# Mutating a nanobody against a Candida albicans methyltransferase

The starting design is a 124-residue nanobody with no reliably predicted position on its target, the methylated-DNA--protein-cysteine methyltransferase of Candida albicans. Every structure and binding outcome here comes from computation, not experiment.

Target sequence: MSNLYYTVFDTDVCTVLLVLTLNGFVCYASLGKPAIELKGIMAKDFSSLPYQLKPLSTMTGDKIEIDKSVEKFKLLVETPSVSQDIKTELLFGTPLQRKVWKELVKIPAGQTRTYKELADLLGTHSRVIGNCCGANRIAVLIPCHRVVGANNKLTGYRWGKSYKEYLLKQEGIGI

Starting nanobody: EVQLVESGGGLVQPGGSLRLSCAASGFDFEYRKMSWVRQAPGKGLEWIGRIGFAGDEEYNPSLESLVTISRDNSKNTLYLQMNSLRAEDTATYYCARASRGATSDYVELYFDVWGQGTTVTVSS

Modelled complex:
């Protein structure tokens, strides 16, 4: 059973929880709730996966790559318009979900796509795209907040519509 | 530049209610975490609670039943509603801007901007 490390930290905007590999790849990211609640949701999300979640404070050895990823993520949340080179690893998702998420990663800050546009691109339906967005477990880095309804209509967001609105506004998108 | 200004303090009778305001300027108030802190005469600082931009509230458990924090982002204003006031609630009340903590394993409260305070006196 492989070890993953989690950390909870504050930013100027919200509390963030990350789960990372030893080499600093972000495999899970959540935000916008108190630390205890974020940890509870993490435990539930990982409950069926073959990983052992350990607090970062218990990690022995060199944390340089993890510390870089954590600092970059703080900057990304506080200044979403400025890209950060943060490595990710997908531990969740069906083949279809992962295909959708890989398309989402191509959407740069300051741009959006509609559910219909992505559905047409991938040969599927808007409802399927919405379900895949809701299944996202890596906040911000898989930018499902950049998927909107027609005329930039703000829809649901796994971490709360207010945080979707914040990210879009900071990225320069009027809503 | 960056400024927090409290108002609404004064004399109130035991059992009364009071709403304090904190006007913010010089920063992007809408997306910042904000807190209320008080200091009774001759005592240390006591944290009352905080509110995030999405309305996520956290309170000192000993005060939770007496206070409500709210915000109006269109007016850059933080509010503290206090009910059923007691003599022990006599204090100077400060609003403060929360900033990020220094450690990776827990949420740490840090306040980088403070107001001048507004005084509440609960007396008959």

Numbering is sequential along each chain, not by an antibody scheme. Each candidate mutates the running best, initially this nanobody, whose binding loops are CDR1, CDR2 and CDR3.

## Candidate 1

Q: How does predicted binding shift, if at all, with T103D?

A: It shifts downward. The mutation adds a negative charge to CDR3, but neither version docks reliably, so contacts cannot explain the decline. The starting design remains the running best.

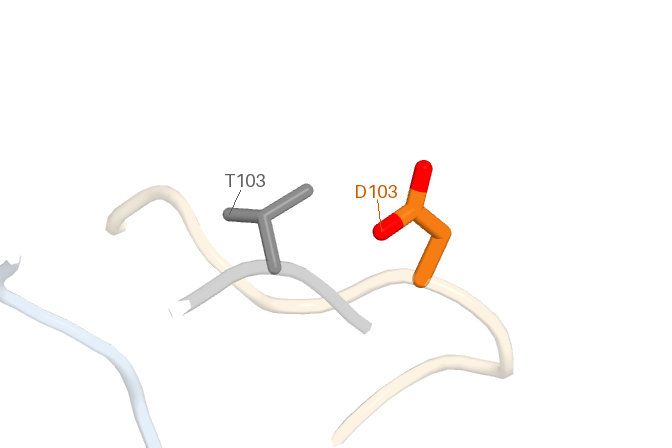
T103D, with the old binder overlaid on the new pose, the old side chain gray and the new orange; target residues, otherwise blue, are too distant to appear. The close-ups each come from a single predicted structure, whose polar contacts are dashed; a bond that most other predictions lack is treated as absent in the text.

## Candidate 2

Q: What is the expected outcome of K33F with A102R, relative to the running best?

A: Binding is likely improved. A defined pose emerges, in which F33 in CDR1 rests against target V13 and C14 and forms a backbone-to-backbone hydrogen bond with target D12. A phenyl ring plausibly suits this nonpolar patch better than a charged lysine. R102 in CDR3 finds no lasting partner, though neither mutation is tested alone. Both carry forward.

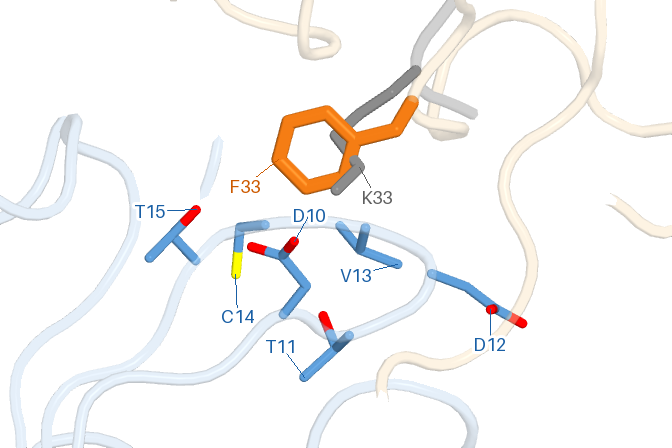
K33F beside target residues D10 through T15.

## Candidate 3

Q: Judge F33I with R102Y: does predicted binding drop, hold or climb?

A: It drops sharply, and the pose becomes uncertain. Isoleucine is still hydrophobic, but its branched shape may cover target V13 and C14 less well than a flat ring. Replacing binder R102 also removes a positive charge, which could matter even without a steady contact. Neither mutation is kept.

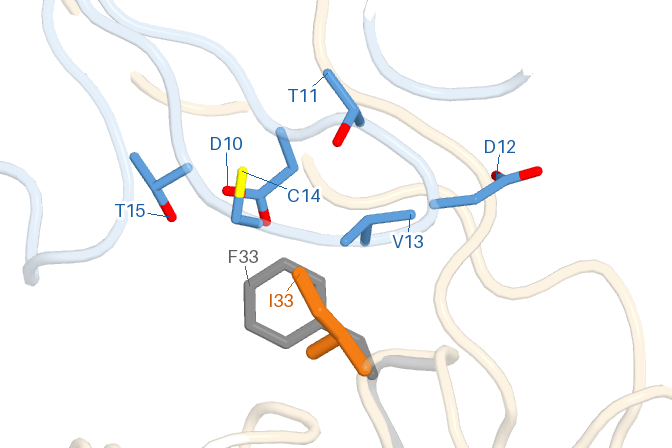
F33I beside target residues D10 through T15.

## Candidate 4

Q: Quick question: do Y31M and D105N make the nanobody bind better?

A: No, it is predicted to bind far worse. In the running best, Y31 in CDR1 leans on target Y166, and D105 in CDR3 lies against target S57. The variant has no dependable placement. Losing the aromatic contact may be responsible, but so may neutralizing D105. Both mutations are discarded.

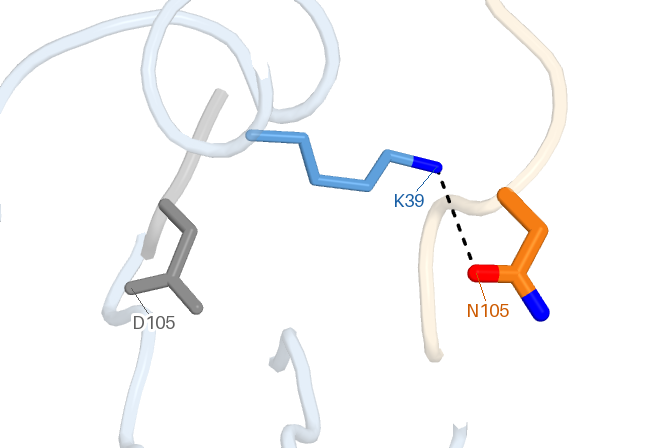
D105N near target K39, with the old binder overlaid on the new pose.

## Candidate 5

Q: Can S104G be regarded as beneficial for engaging the target?

A: No, it is predicted to make little difference. S104 in CDR3 only grazes target T7 and V8, while the more flexible glycine hydrogen-bonds to T7 through its backbone. Binder R100 gains a salt bridge to target E71, and binder D105 gains contacts with target T7 and L56, but binder R50 loses its hydrogen bond to target T15. These changes may offset each other. S104 stays.

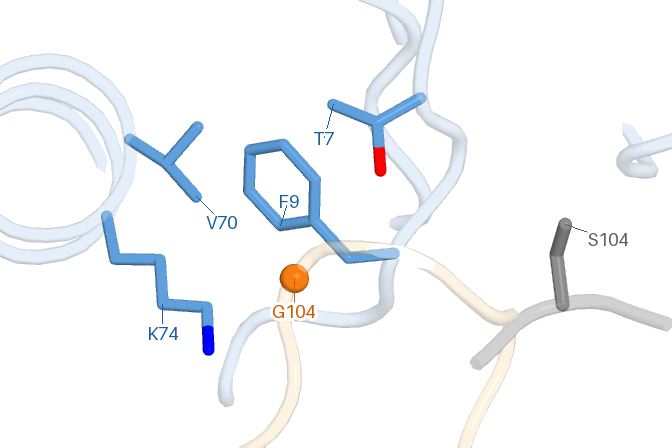
S104G with target T7, F9, V70 and K74, the old binder overlaid on the new pose.

## Candidate 6

Q: Which way, if any, does modelled binding move with Y31S and F33H?

A: It moves far downward, leaving no clear docking position. Serine lacks the ring that binder Y31 sets against target Y166, and histidine is more polar than the phenylalanine covering target V13 and C14. Either could undermine CDR1 packing. The running best stands.

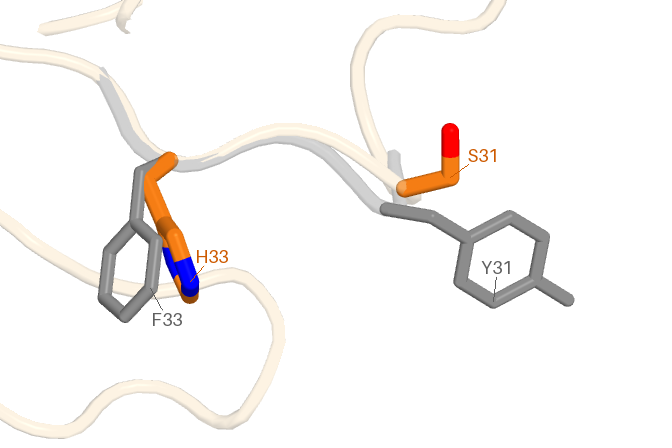
Y31S and F33H, with the old binder overlaid on the new pose and no target residue near enough to draw.

## Candidate 7

Q: What outcome is expected from Y31M with R32N?

A: Binding is likely much impaired, and the model cannot settle on a pose. Binder R32 ordinarily lies against target D12 and forms a salt bridge with it, which the shorter, neutral asparagine cannot do. The ring at binder position 31 disappears too, so the blame cannot be divided. Neither mutation carries forward.

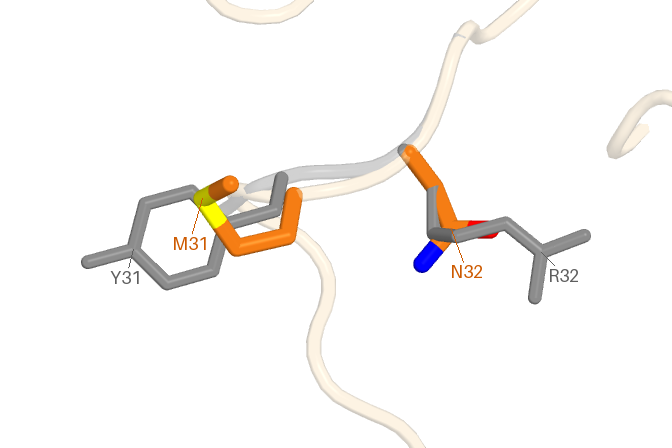
Y31M and R32N, with the old binder overlaid on the new pose and no target residue within drawing range.

## Candidate 8

Q: Assess F33Y with R50A: does predicted binding fall, rise or hold steady?

A: It falls steeply, with no trustworthy pose. In the running best, R50 in CDR2 forms a salt bridge with target D10 and a hydrogen bond with target T15. Alanine's methyl group can make neither. Tyrosine keeps the ring at binder position 33 but adds a hydroxyl that the nonpolar patch may not accommodate. Either could account for the result, and both are dropped.

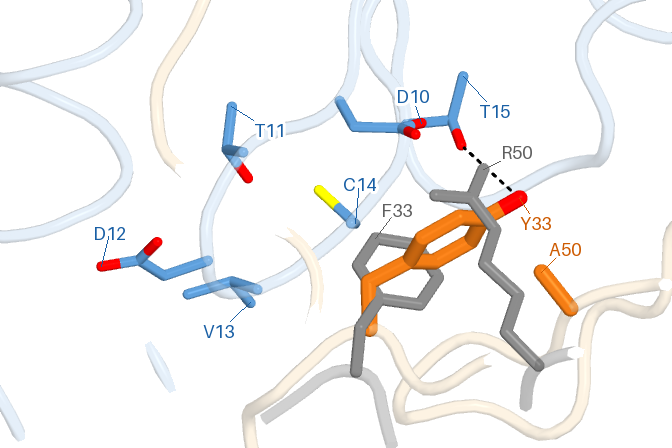
F33Y and R50A beside target residues D10 through T15.

## Candidate 9

Q: In brief, do F53N and S104I strengthen binding?

A: No, computed binding is far worse, and the placement becomes unreliable. F53 in CDR2 nestles among target V13, S162 and Y163, a largely hydrophobic site that a small, polar asparagine probably fills poorly. The bulkier isoleucine at binder position 104 could also interfere. The running best is unchanged.

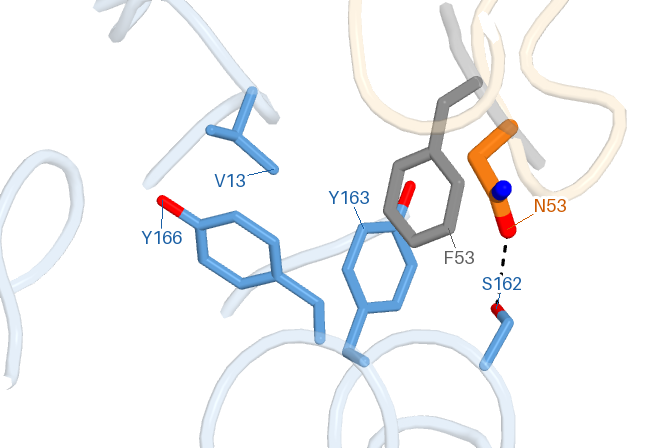
F53N with target V13, S162, Y163 and Y166.

## Candidate 10

Q: Can F33N with S104R be considered helpful for target engagement?

A: No, the pair is predicted to be highly detrimental, and no convincing pose remains. Asparagine offers little nonpolar surface to target V13 and C14, while arginine adds bulk and charge where binder S104 merely brushes the target. Neither is kept. Every replacement of F33 so far fares badly, though always alongside another mutation.

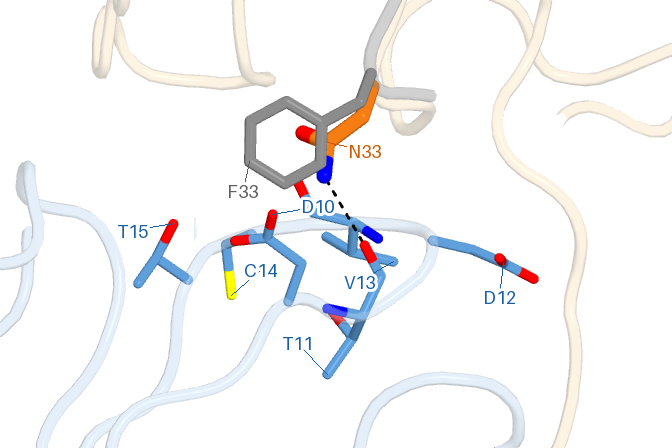
F33N beside target residues D10 through T15.

## Candidate 11

Q: How, if at all, do S99R and T103D shift predicted binding?

A: They shift it upward. Before, S99 and T103 in CDR3 only skim target D12 and F9, respectively. Now the pose moves, and R99 lies against target D10 and forms salt bridges with target D12 and E78, despite the like charge of target K74 nearby. D103 hydrogen-bonds with target T7 and the backbone of V8. Binder R102 also gains contact with target F9 and a salt bridge to target D67.

T103D alone is unfavorable in candidate 1, so its effect may depend on its surroundings, or S99R may outweigh it. Both mutations join the running best.

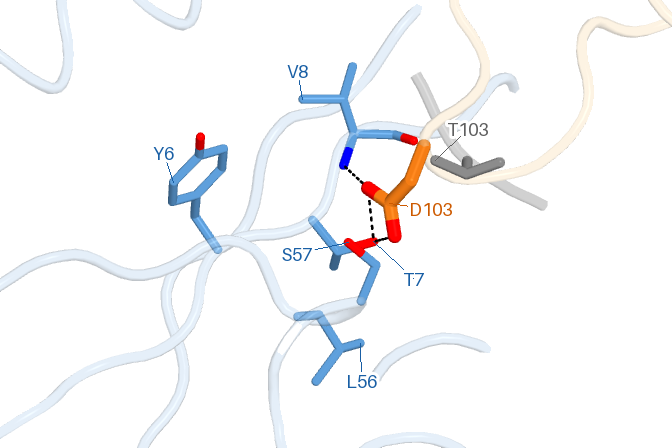
T103D with target Y6, T7, V8, L56 and S57, the old binder overlaid on the new pose.

## Candidate 12

Q: What is the expected result of F53M against the running best?

A: Binding is likely improved. Methionine touches the same target residues as phenylalanine: V13, S162, Y163 and Y166. Its flexible chain may fit among them more comfortably. Binder Y31 gains contact with target K169, and binder R100 gains a backbone hydrogen bond to target D12 and a salt bridge to target E71. Meanwhile, binder R102 lets go of target F9 and D67, and binder D103 loses its hydrogen bond to target T7. F53M carries forward.

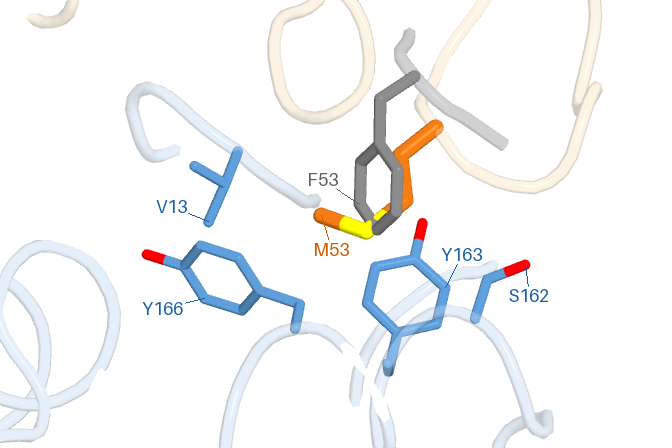
F53M with target V13, S162, Y163 and Y166.

## Candidate 13

Q: Judge M53L: does modelled binding climb, drop or stay level?

A: It drops sharply, and the nanobody no longer docks reliably. Leucine is hydrophobic and similar in size to methionine, so shape is the likelier cause. Its forked end may fit poorly among target V13, S162, Y163 and Y166, where a flexible chain or flat ring is accommodated. M53 stays.

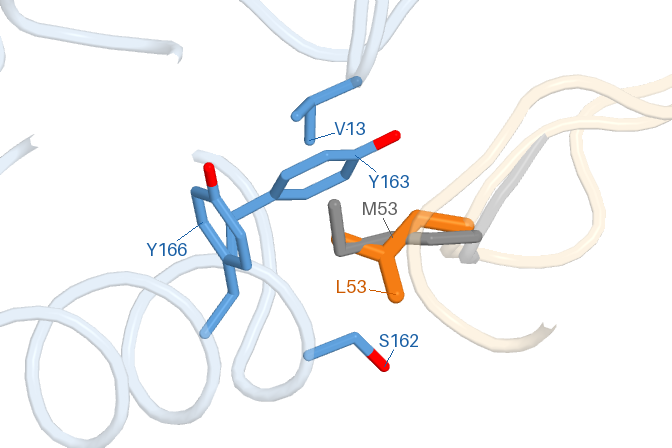
M53L with target V13, S162, Y163 and Y166.

## Candidate 14

Q: Quick question: do A54P and Y106P improve binding?

A: No, predicted binding is worse. A54 in CDR2 sits against target Y163, whereas proline only brushes target G32, S162 and Y163. Position 106 in CDR3 has no stable contact either way. Binder D56 gains contacts with target T15 and G32, but binder Y31 loses target K169, and binder R100 loses target T11 and D12. Proline restricts the backbone, so either mutation may distort its loop. Neither is kept.

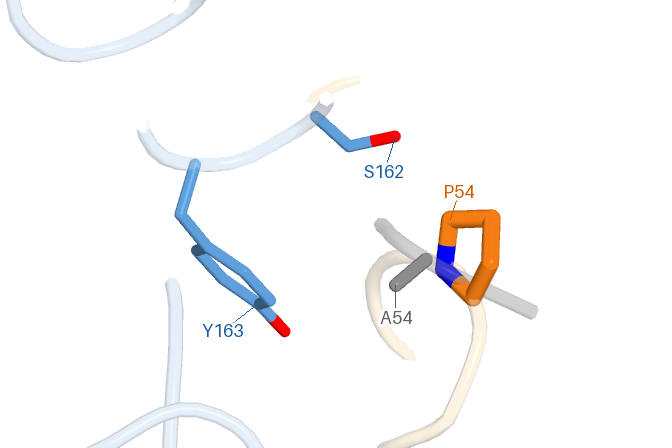
A54P beside target S162 and Y163.

## Candidate 15

Q: Can Y31I with E58V be counted as beneficial for binding?

A: No, the pair is predicted to be detrimental. I31 still touches target Y166 but trades target K169 for V13. In CDR2, V58 scarcely reaches target P34, which the longer glutamate rests against. Binder R32 loses its salt bridge to target D12 as binder R99 gains one. New contacts from binder D56 to target P34 and binder V107 to target K74 apparently fail to compensate. The running best stands.

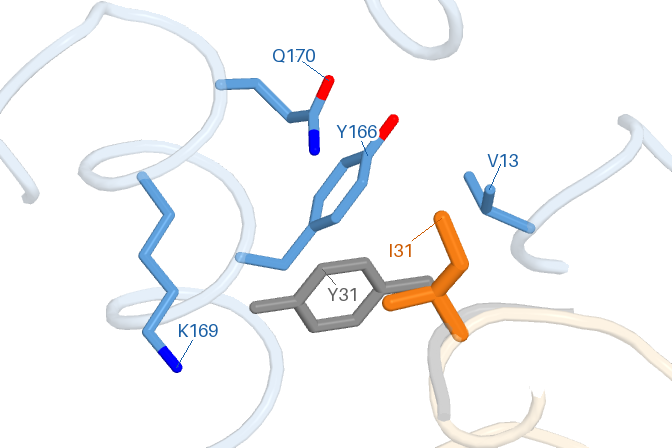
Y31I with target V13, Y166, K169 and Q170.

## The best design and what the target wants

Candidate 12 is the overall best, carrying K33F, F53M, S99R, A102R and T103D. Its predicted binding is far better than the starting design's, and its interface is modelled with moderate confidence.

Final sequence: EVQLVESGGGLVQPGGSLRLSCAASGFDFEYRFMSWVRQAPGKGLEWIGRIGMAGDEEYNPSLESLVTISRDNSKNTLYLQMNSLRAEDTATYYCARARRGRDSDYVELYFDVWGQGTTVTVSS

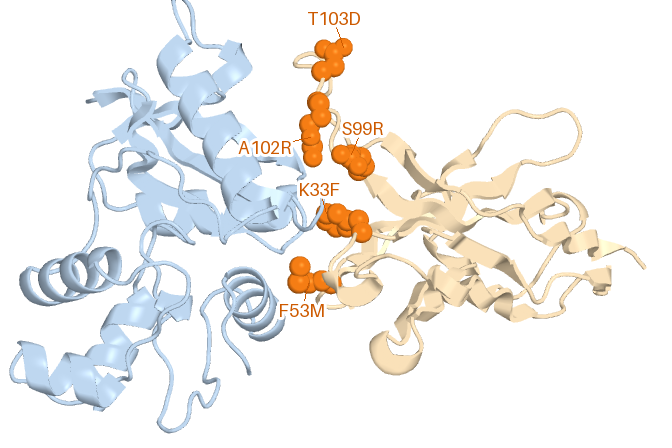
The final complex, with the target pale blue, the binder pale orange and side chains that differ from the start as orange spheres.

The predictions favor well-fitted nonpolar side chains around target V13, C14, Y163 and Y166. On the binder, that means phenylalanine at 33, methionine at 53, tyrosine at 31 and a small alanine at 54. Of these, only position 53 is tested alone: methionine leads, phenylalanine is workable and leucine fares far worse.

The favored design also meets the target's acidic residues with arginines: binder R32 pairs with target D12, R50 with D10, and R100 with E71 and E78. Binder E58 and L109 add packing against target P34 and D10, respectively. Binder R99, R102 and D103 arrive in favorable pairs but are not among the final design's main contacts, so their individual roles remain uncertain.

The predictions argue against leucine at 53 and, less certainly because the mutations come in pairs, against replacing the rings at 31 and 33, removing the charge at 32 or 50, or placing prolines at 54 and 106.